# Designing a minibinder against a phage Gp49-family protein, one substitution at a time

The target is a phage protein of the N4 Gp49/phage Sf6 gene 66 family, from Pseudomonadota. The binder is a minibinder of 82 residues, built mainly from three helices. All the structures and outcomes below are computed: the effect of each change was inferred from how a structure prediction model scored the interface, and nothing was measured in a laboratory.

Target sequence: MTEMTDEQLEKAIEDQPHEKVTKEGIDARIADVSYTVLQDSTVTICNIVLDNGFSVRGESACVDPRNFNMQVGREIAYRDAFNKLWQLEGYLLVERIYKSH

Starting design: GLLEELQDLFEQAEEALEAARESTDDAESQAYYREAMNYNRAVIQKALASGSDDEEIQQLGNDAVVSNHEAREEFIERFLLQ

Backbone model:
Amino acid sequence: MTEMTDEQLEKAIEDQPHEKVTKEGIDARIADVSYTVLQDSTVTICNIVLDNGFSVRGESACVDPRNFNMQVGREIAYRDAFNKLWQLEGYLLVERIYKSH
Amino acid sequence: GLLEELQDLFEQAEEALEAARESTDDAESQAYYREAMNYNRAVIQKALASGSDDEEIQQLGNDAVVSNHEAREEFIERFLLQ
């Protein structure tokens, strides 16, 4: 095993600009974001549609309706949907790297 | 505009809910509860669909969720349980 200094390792990582999933990369693929509150509930659904037509959904809810906040519900549902995109893009990156060997 | 429309819808929801509570006829009361819920559903849907960051619009949406819950729970307790 060749020993690397911390500085050498940092430089090597920086030289791999296309080997990672980024928030900016995912944001660039988002074509539409929409929200709905399911009828008679505190459930907010966020739907994120990508530029290839694929979509994911995220959700939020609260137990006591008096704690319902439309902005908070949208934010939580969006983050829930976005986390699914991280997982999908991570899988695709690993698969692409695997197939390149 | 949208704020005035939502204020009017929410006022109608509250009036229908009060009518439901005051009615002595079960069928009439049930109809008023459903009317209140329909107005509240409209407030919630329109406030959310607007995407507005306006605090008054968001508050009307939040208030309509609570009012809708109250109407639903009262309907269930008065007419479906017992």
């Amino acid at each position: 095993m060749t020993e690397m200094t911390d500085e050498q390792l940092e430089k090597a990582i920086e030289d791999q600009p296309h080997e990672k999933v980024t928030k900016e990369g995912i944001d660039a693929r988002i074509a539409d974001v929409s929200y709905t509150v399911l009828q008679d509930s505190t459930v907010t659904i966020c739907n994120i549609v990508l530029d290839n037509g694929f979509s994911v959904r995220g959700e939020s809810a609260c137990v006591d309706p008096r704690n319902f906040n439309m902005q908070v519900g949208r934010e939580i549902a969006y983050r829930d949907a976005f986390n699914k995109l991280w997982q999908l893009e991570g899988y695709l990156l690993v698969e692409r790297i695997y197939k390149s060997h | 505009g949208l704020l005035e429309e939502l204020q009017d819808l929410f006022e109608q929801a509250e009036e229908a809910l009060e009518a439901a509570r005051e009615s002595t006829d079960d069928a009439e009361s049930q109809a008023y509860y459903r009317e209140a819920m329909n107005y509240n559903r409209a407030v919630i849907q329109k406030a959310l669909a607007s995407g507005s960051d306006d605090e008054e619009i968001q508050q009307l949406g939040n208030d309509a969720v609570v009012s809708n819950h109250e109407a639903r729970e009262e309907f269930i307790e008065r007419f479906l349980l017992q």

In the starting model, the binder met the target through helices 2 and 3, while helix 1 stayed clear of it. On helix 2, Arg41 rested against the target's Gln39 and formed a salt bridge with its Asp40. Further along, Ile44, Ala47 and Leu48 covered an apolar patch made by the target's strand residues Tyr35 to Val37 and its helix residue Met70. On helix 3, Asn62 and Val65 met the target's Phe68, Val66 lay on its Arg66, Asn68 hydrogen-bonded to its Asp40, and His69 sat on its Pro65. In the loop between these helices, the backbone of Ser52 hydrogen-bonded to the target's Arg74.

Each mutant below is compared with the reference, meaning the leading design at that moment.

1. The p.Ala49Lys mutant changed a small residue on helix 2 to a long, positively charged one. Ala49 had no lasting contact with the target. The substitution was predicted to be tolerated, with a rank about equal to the reference, which stayed in place. Lys49 found no steady partner on the target either, which fits the neutral result.

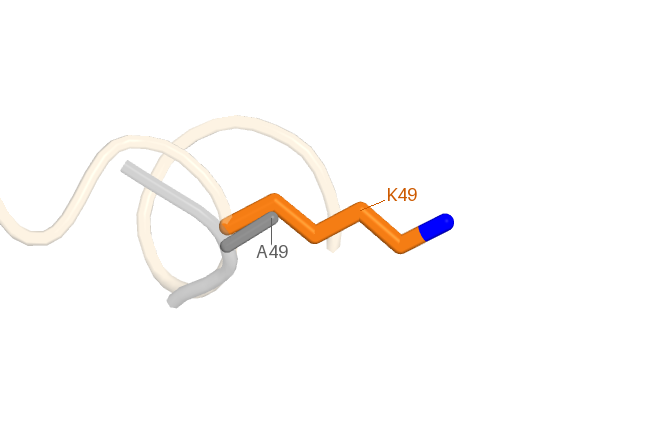
Close-up of p.Ala49Lys, with the old side chain in gray and the new one in orange; target residues would be blue, but none is close enough to be drawn. Each close-up shows one of several predicted models, with close polar atoms joined by dashes; only those that persist from model to model count as bonds in the text.

2. Next came p.Asn62His, on helix 3. Asn62 rested against the target's Phe68 and Asn69, and its side chain hydrogen-bonded to the backbone of the target's Met70. The mutant ranked far worse, and the reference was kept. The model could no longer place the binder reliably, so no new contacts can be read. Histidine's larger ring may not have fitted where the compact amide had sat.

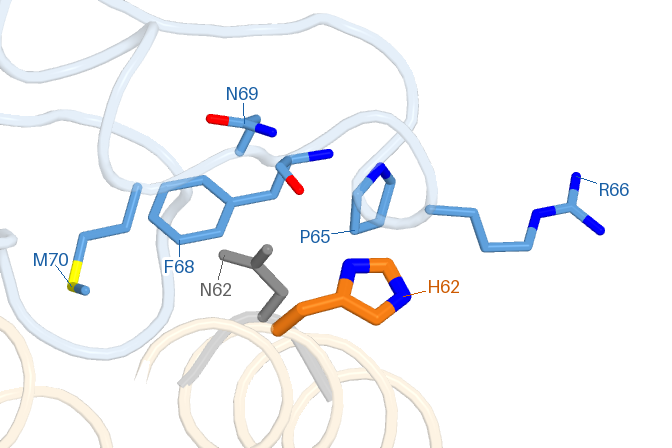
Close-up of p.Asn62His beside the target's Pro65, Arg66, Phe68, Asn69 and Met70.

3. In p.Met37Asn, a long apolar side chain on helix 2 gave way to a short polar one. Met37 made only slight contact with the target's Asp40. The mutant came out behind in the prediction, so the reference did not change. The binder's placement was uncertain here too. So small a contact doesn't explain the loss, and the cause stays open.

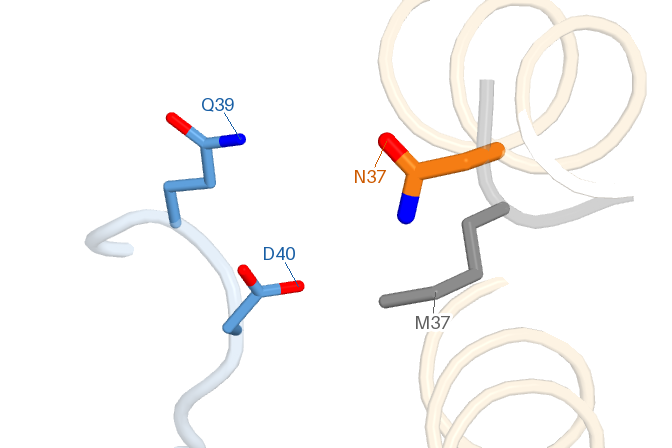
Close-up of p.Met37Asn beside the target's Gln39 and Asp40.

4. The p.Gln58Glu/p.Val65Gln mutant altered two positions on helix 3. Gln58 lightly brushed the target's Gln71 and Arg74, while Val65 lay on its Phe68. By the score the pair was neither superior nor inferior, and the reference stood. Glu58 formed a salt bridge with the target's Arg74, as opposite charges allow. Gln65 kept Phe68 and hydrogen-bonded to the backbone of the target's Ser41, and the binder's Arg72 now reached Asp40. Why these extra contacts brought no gain is unclear.

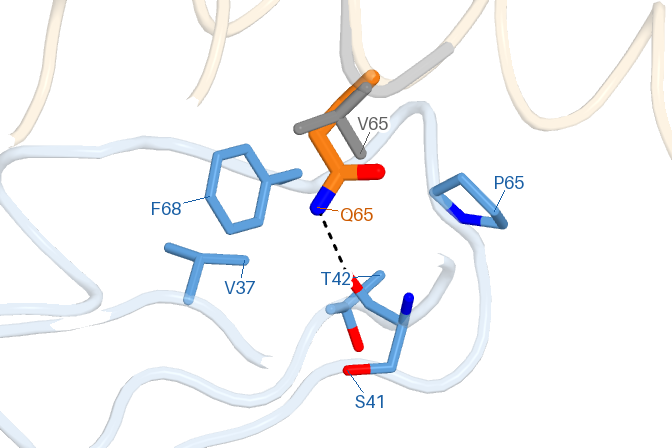
Close-up of p.Val65Gln beside the target's Val37, Ser41, Thr42, Pro65 and Phe68.

5. With p.Arg41Gly, helix 2 lost the whole side chain that had lain along the target's Gln39 and paired with its Asp40. The substitution was predicted to be damaging, and the reference was retained. No dependable placement came out of the model. Glycine has no side chain to offer Asp40 a charge, which probably accounts for at least part of the loss.

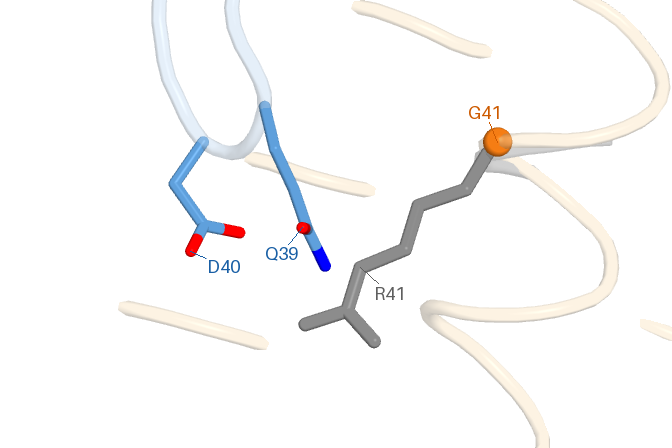
Close-up of p.Arg41Gly beside the target's Gln39 and Asp40.

6. The p.Leu48Val/p.Val65Met mutant trimmed one apolar side chain and lengthened another. Leu48, on helix 2, touched the target's Tyr35, Thr36, Val37, Met70 and Arg74; Val65, on helix 3, touched its Phe68. Together the two came out far ahead in the prediction, and this mutant became the new reference. Val48 kept all its partners except Arg74. Met65 held Phe68 and added the target's Ser41 and Thr42, while the binder's Arg72 settled on Asp40. Methionine's greater length may have helped, but the two effects can't be separated.

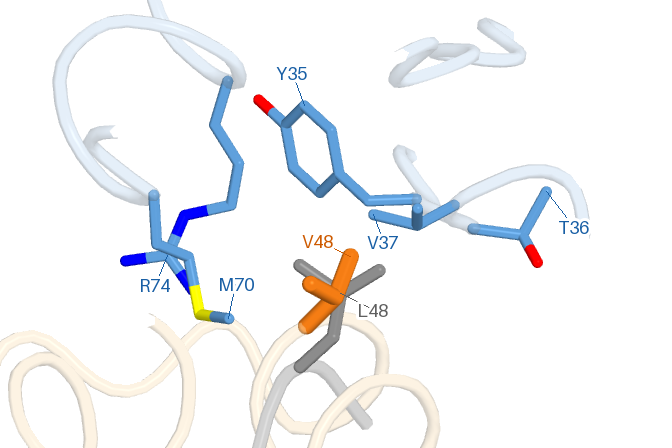
Close-up of p.Leu48Val beside the target's Tyr35, Thr36, Val37, Met70 and Arg74.

7. The p.Ala47Arg substitution put a large, charged side chain on helix 2, where Ala47 had lain against the target's Met70. By the score it was far inferior, and the reference held. The interface could not be modelled with any certainty. A likely reason is that arginine is too big and too polar for a place where a small apolar residue met an apolar one.

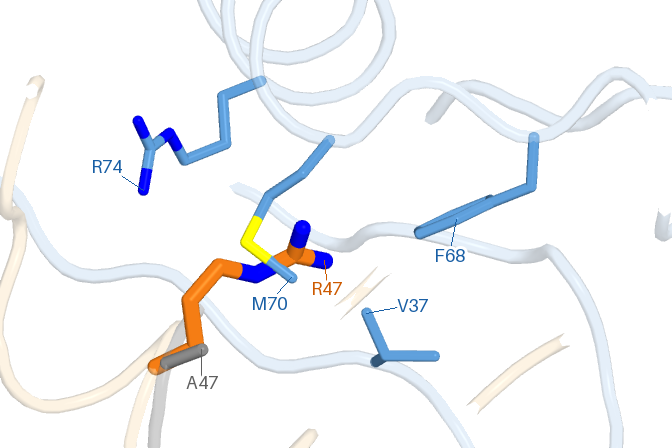
Close-up of p.Ala47Arg, laid onto the earlier design's pose, beside the target's Val37, Phe68, Met70 and Arg74.

8. The p.Leu81Asn mutant made an apolar residue polar in the loop at the binder's C-terminal end. Leu81 had no steady contact with the target. The outcome was level with the reference, which was not replaced. Asn81 made no steady contact either, so a neutral result is unsurprising.

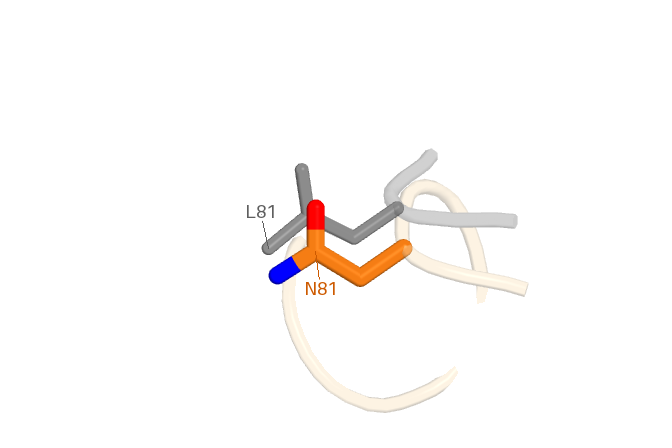
Close-up of p.Leu81Asn, with no target residue close enough to be drawn.

9. Two tyrosines arrived at once in p.Ala49Tyr/p.Met65Tyr. In the reference, Ala49 just reached the target's Tyr35, and Met65 covered its Ser41, Thr42 and Phe68. The pair was predicted to be strongly damaging, and the reference remained. The model gave no trustworthy arrangement of the two proteins. Either bulky, rigid ring may have been too large for its place, and this mutant can't say which.

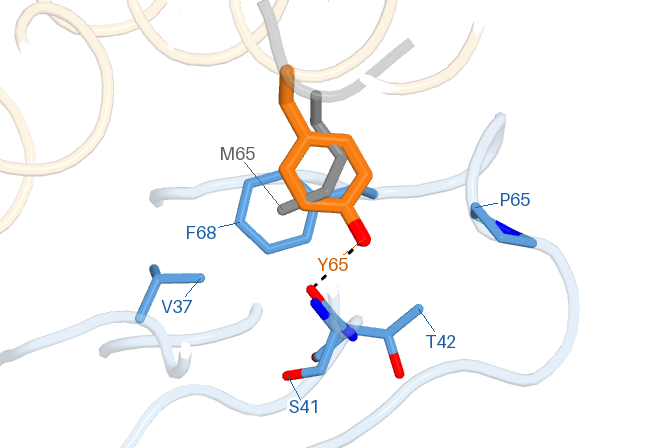
Close-up of p.Met65Tyr beside the target's Val37, Ser41, Thr42, Pro65 and Phe68.

10. The p.Ala47Glu/p.Met65Asn mutant replaced two apolar contact residues with polar ones. Ala47 lay on the target's Met70, and Met65 on its Ser41, Thr42 and Phe68. It ranked far worse, leaving the reference as it was. Once more the modelled interface was too uncertain to interpret. A negative charge near Met70 and a short amide near Phe68 are both plausible culprits, and the blame can't be divided.

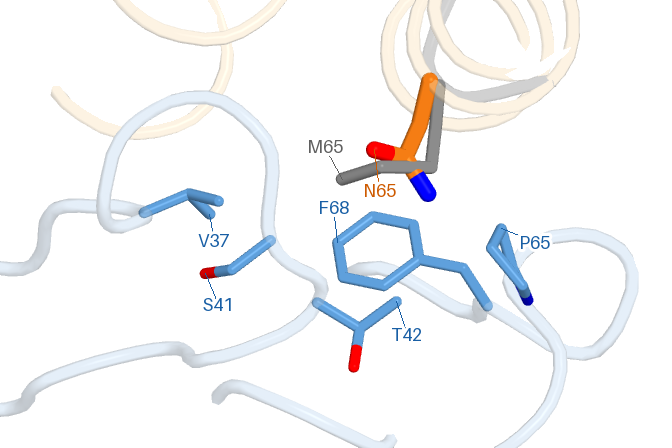
Close-up of p.Met65Asn, laid onto the earlier design's pose, beside the target's Val37, Ser41, Thr42, Pro65 and Phe68.

11. In p.Met65Val/p.Glu73Gln, position 65 returned to its starting residue while a charge was removed further along helix 3. Met65 touched the target's Ser41, Thr42 and Phe68; Glu73 touched nothing steadily. The mutant was inferior by the score, and the reference was kept. Val65 held on to Phe68 but lost Ser41 and Thr42, perhaps because it is shorter. Gln73 made no steady contact, though its share in the result wasn't tested separately.

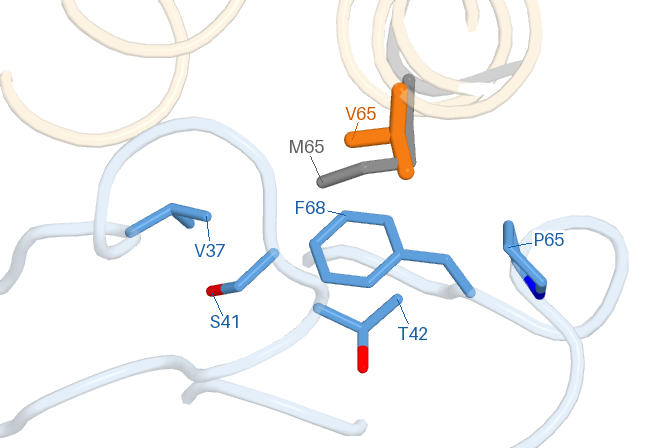
Close-up of p.Met65Val beside the target's Val37, Ser41, Thr42, Pro65 and Phe68.

12. The p.Arg41Leu substitution kept a sizeable side chain on helix 2 but removed its charge. Arg41 rested on the target's Gln39 and formed the salt bridge with Asp40. The mutant came out far behind in the prediction, and the reference stayed. Leu41 still lay on Gln39, but the salt bridge was gone, and so was the hydrogen bond from the binder's Asn68 to Asp40. An uncharged side chain probably leaves the target's acidic residue poorly matched.

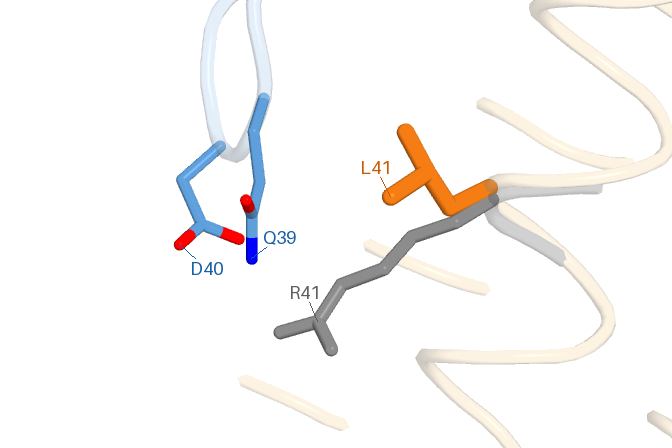
Close-up of p.Arg41Leu beside the target's Gln39 and Asp40.

13. With p.Arg41Lys, the same position kept its positive charge but changed its shape. Again the residue replaced was the one touching the target's Gln39 and Asp40. The substitution ranked worse, so the reference did not move. Lys41 kept the salt bridge but lost Gln39. The binder's Gln58 gained the target's Met70, while Met65 lost Ser41, and Asn68 and Arg72 both lost Asp40. Charge alone seems not to replace everything arginine does here.

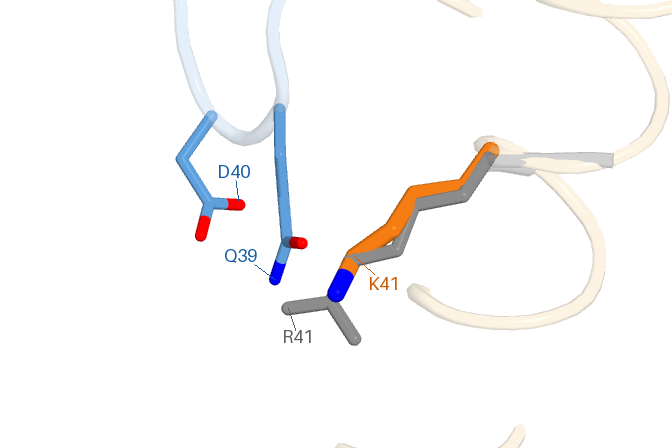
Close-up of p.Arg41Lys beside the target's Gln39 and Asp40.

14. The p.Gly51Val mutant gave a side chain to a loop residue just after helix 2. Gly51 made only passing contact with the target's Arg74. The substitution was predicted to be advantageous, and it was carried forward as the new reference. Val51 rested on the target's Tyr35, and the binder's Val48 now also met Arg74. The likely gain is an apolar side chain set against an aromatic residue.

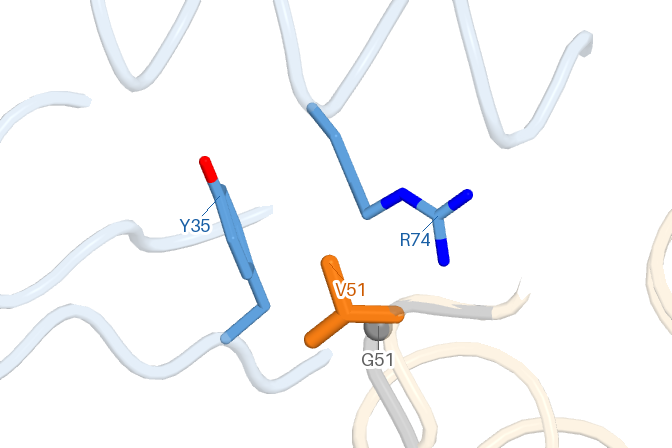
Close-up of p.Gly51Val beside the target's Tyr35 and Arg74.

15. The p.Arg41Leu substitution was then repeated in the new reference, where Arg41 still lay on the target's Gln39 and paired with Asp40. It was inferior by the score, and the reference was unchanged. Leu41 kept Gln39 but not the salt bridge; the binder's Asn68 lost its hydrogen bond to Asp40, and Met65 lost Ser41. As before, the missing charge is the simplest explanation.

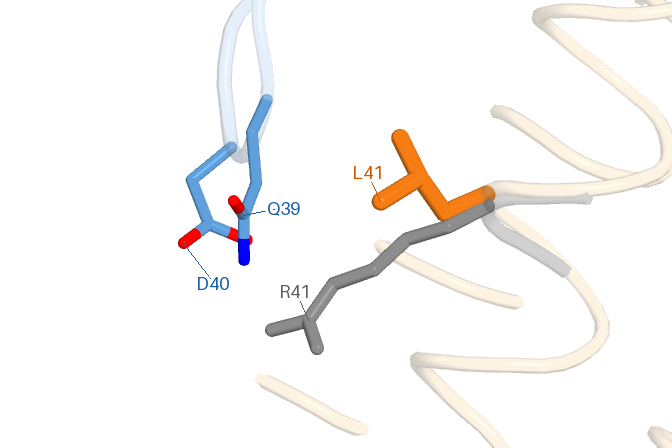
Close-up of p.Arg41Leu, in the design carrying Val51, beside the target's Gln39 and Asp40.

16. The p.Gln58Tyr/p.Met65Leu mutant changed two contact residues on helix 3. Gln58 touched and hydrogen-bonded to the target's Gln71; Met65 covered Ser41, Thr42 and Phe68. The pair came out far behind, and the reference remained. Tyr58 spread over the target's Met70, Gln71 and Arg74, and Leu65 met Pro65 and Phe68. But contacts from the binder's Val51 to Tyr35, Ser52 to Arg74 and Asn62 to Phe68 disappeared. The larger ring may have disturbed its surroundings, though leucine's part can't be ruled out.

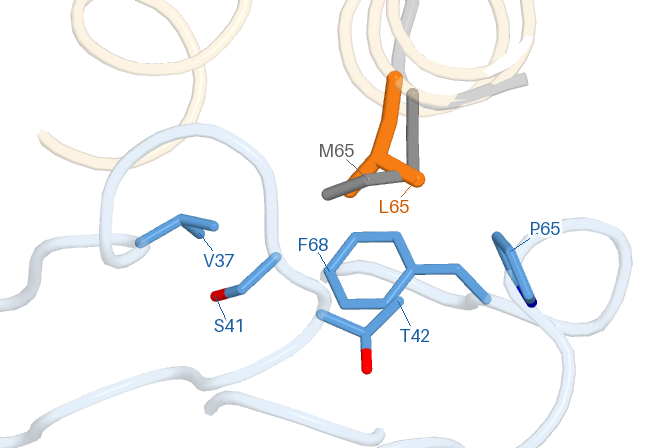
Close-up of p.Met65Leu beside the target's Val37, Ser41, Thr42, Pro65 and Phe68.

17. In p.Ala19Leu, a small residue on helix 1 became a larger apolar one. Ala19 had no steady contact with the target. The substitution was tolerated in the prediction, ranking about level, and the reference was kept. Leu19 had no steady target contact either, as expected on a helix that faces away from the interface.

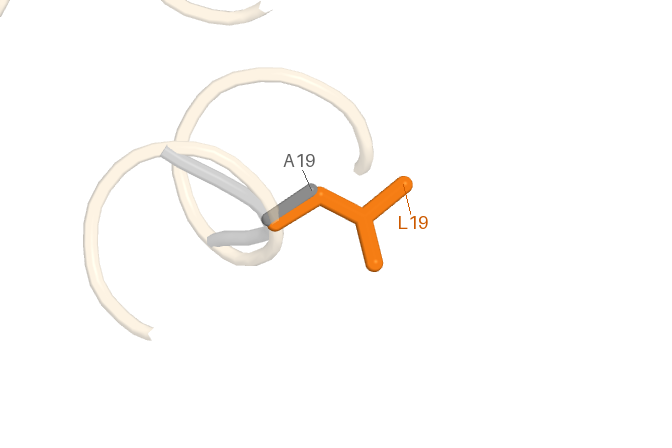
Close-up of p.Ala19Leu, with no target residue close enough to be drawn.

18. The p.Asn62Tyr mutant returned to the helix 3 residue that lay on the target's Phe68 and hydrogen-bonded to the backbone of Met70. It was predicted to be severely damaging, and the reference stood. The binder's position could not be modelled reliably. As with histidine at this site, a ring much larger than the amide is the probable problem.

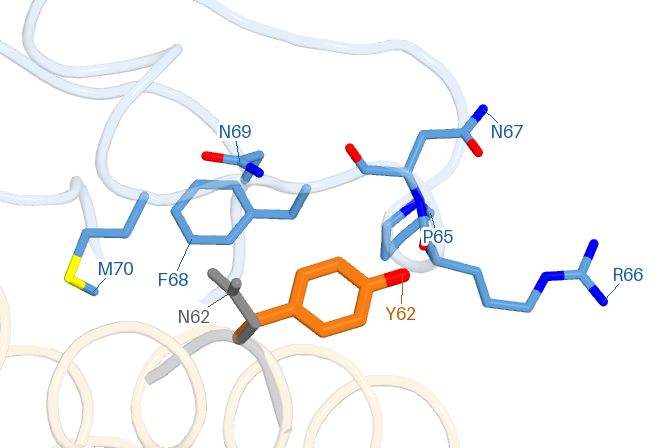
Close-up of p.Asn62Tyr, laid onto the earlier design's pose, beside the target's Pro65, Arg66, Asn67, Phe68, Asn69 and Met70.

19. Finally, p.Ala49Lys was tried again, now in the design carrying Val48, Val51 and Met65. Ala49 made only faint contact with the target's Tyr35. This time the mutant ranked better and became the reference. Lys49's side chain hydrogen-bonded to the backbone of Tyr35, a contact absent when the same substitution was made in the starting design. That polar contact may explain the gain, but which earlier change made it possible is unknown.

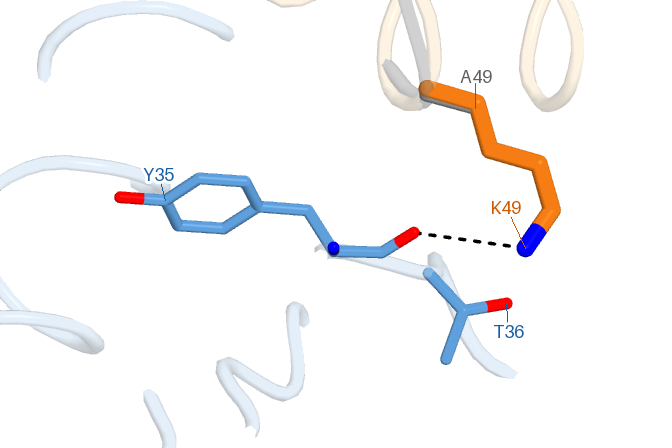
Close-up of p.Ala49Lys, in the design carrying Val51, beside the target's Tyr35 and Thr36.

This last mutant was the best overall. It carries p.Leu48Val/p.Ala49Lys/p.Gly51Val/p.Val65Met, ranked far better than the starting design, and has a confidently predicted interface.

Final design: GLLEELQDLFEQAEEALEAARESTDDAESQAYYREAMNYNRAVIQKAVKSVSDDEEIQQLGNDAMVSNHEAREEFIERFLLQ

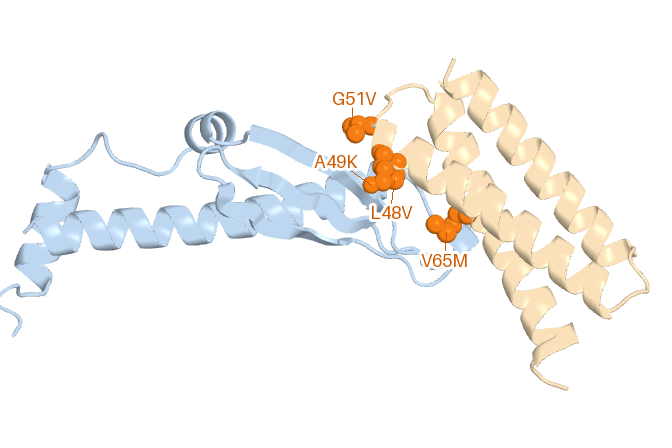
The whole final complex, with the target in pale blue, the binder in pale orange, and the side chains that differ from the start as orange spheres.

## What this target wants from a binder

The predictions favor a positive charge facing the target's Asp40, and specifically arginine at binder position 41: glycine, leucine and lysine all ranked worse, even though lysine kept the salt bridge. At position 62 they favor the compact amide of asparagine, which reaches the backbone of Met70; both ring-bearing replacements were strongly damaging.

Against the apolar patch around the target's Tyr35, Val37 and Met70, small or medium apolar side chains look best. Valine at 51 gained on its own, while valine at 48 was tested only together with methionine at 65. Alanine suits position 47, where arginine was strongly damaging and glutamate failed as part of a pair.

Methionine at 65, reaching the target's Ser41, Thr42 and Phe68, is the favored choice, but every change there came with another, so its own contribution is uncertain. Lysine at 49 helped only in the later design, so its value depends on its surroundings. Helix 1 and the C-terminal end, each sampled once, appear to leave more freedom. What to avoid, on this evidence, is bulk at position 62, large charged groups beside Met70, and the loss of arginine opposite Asp40.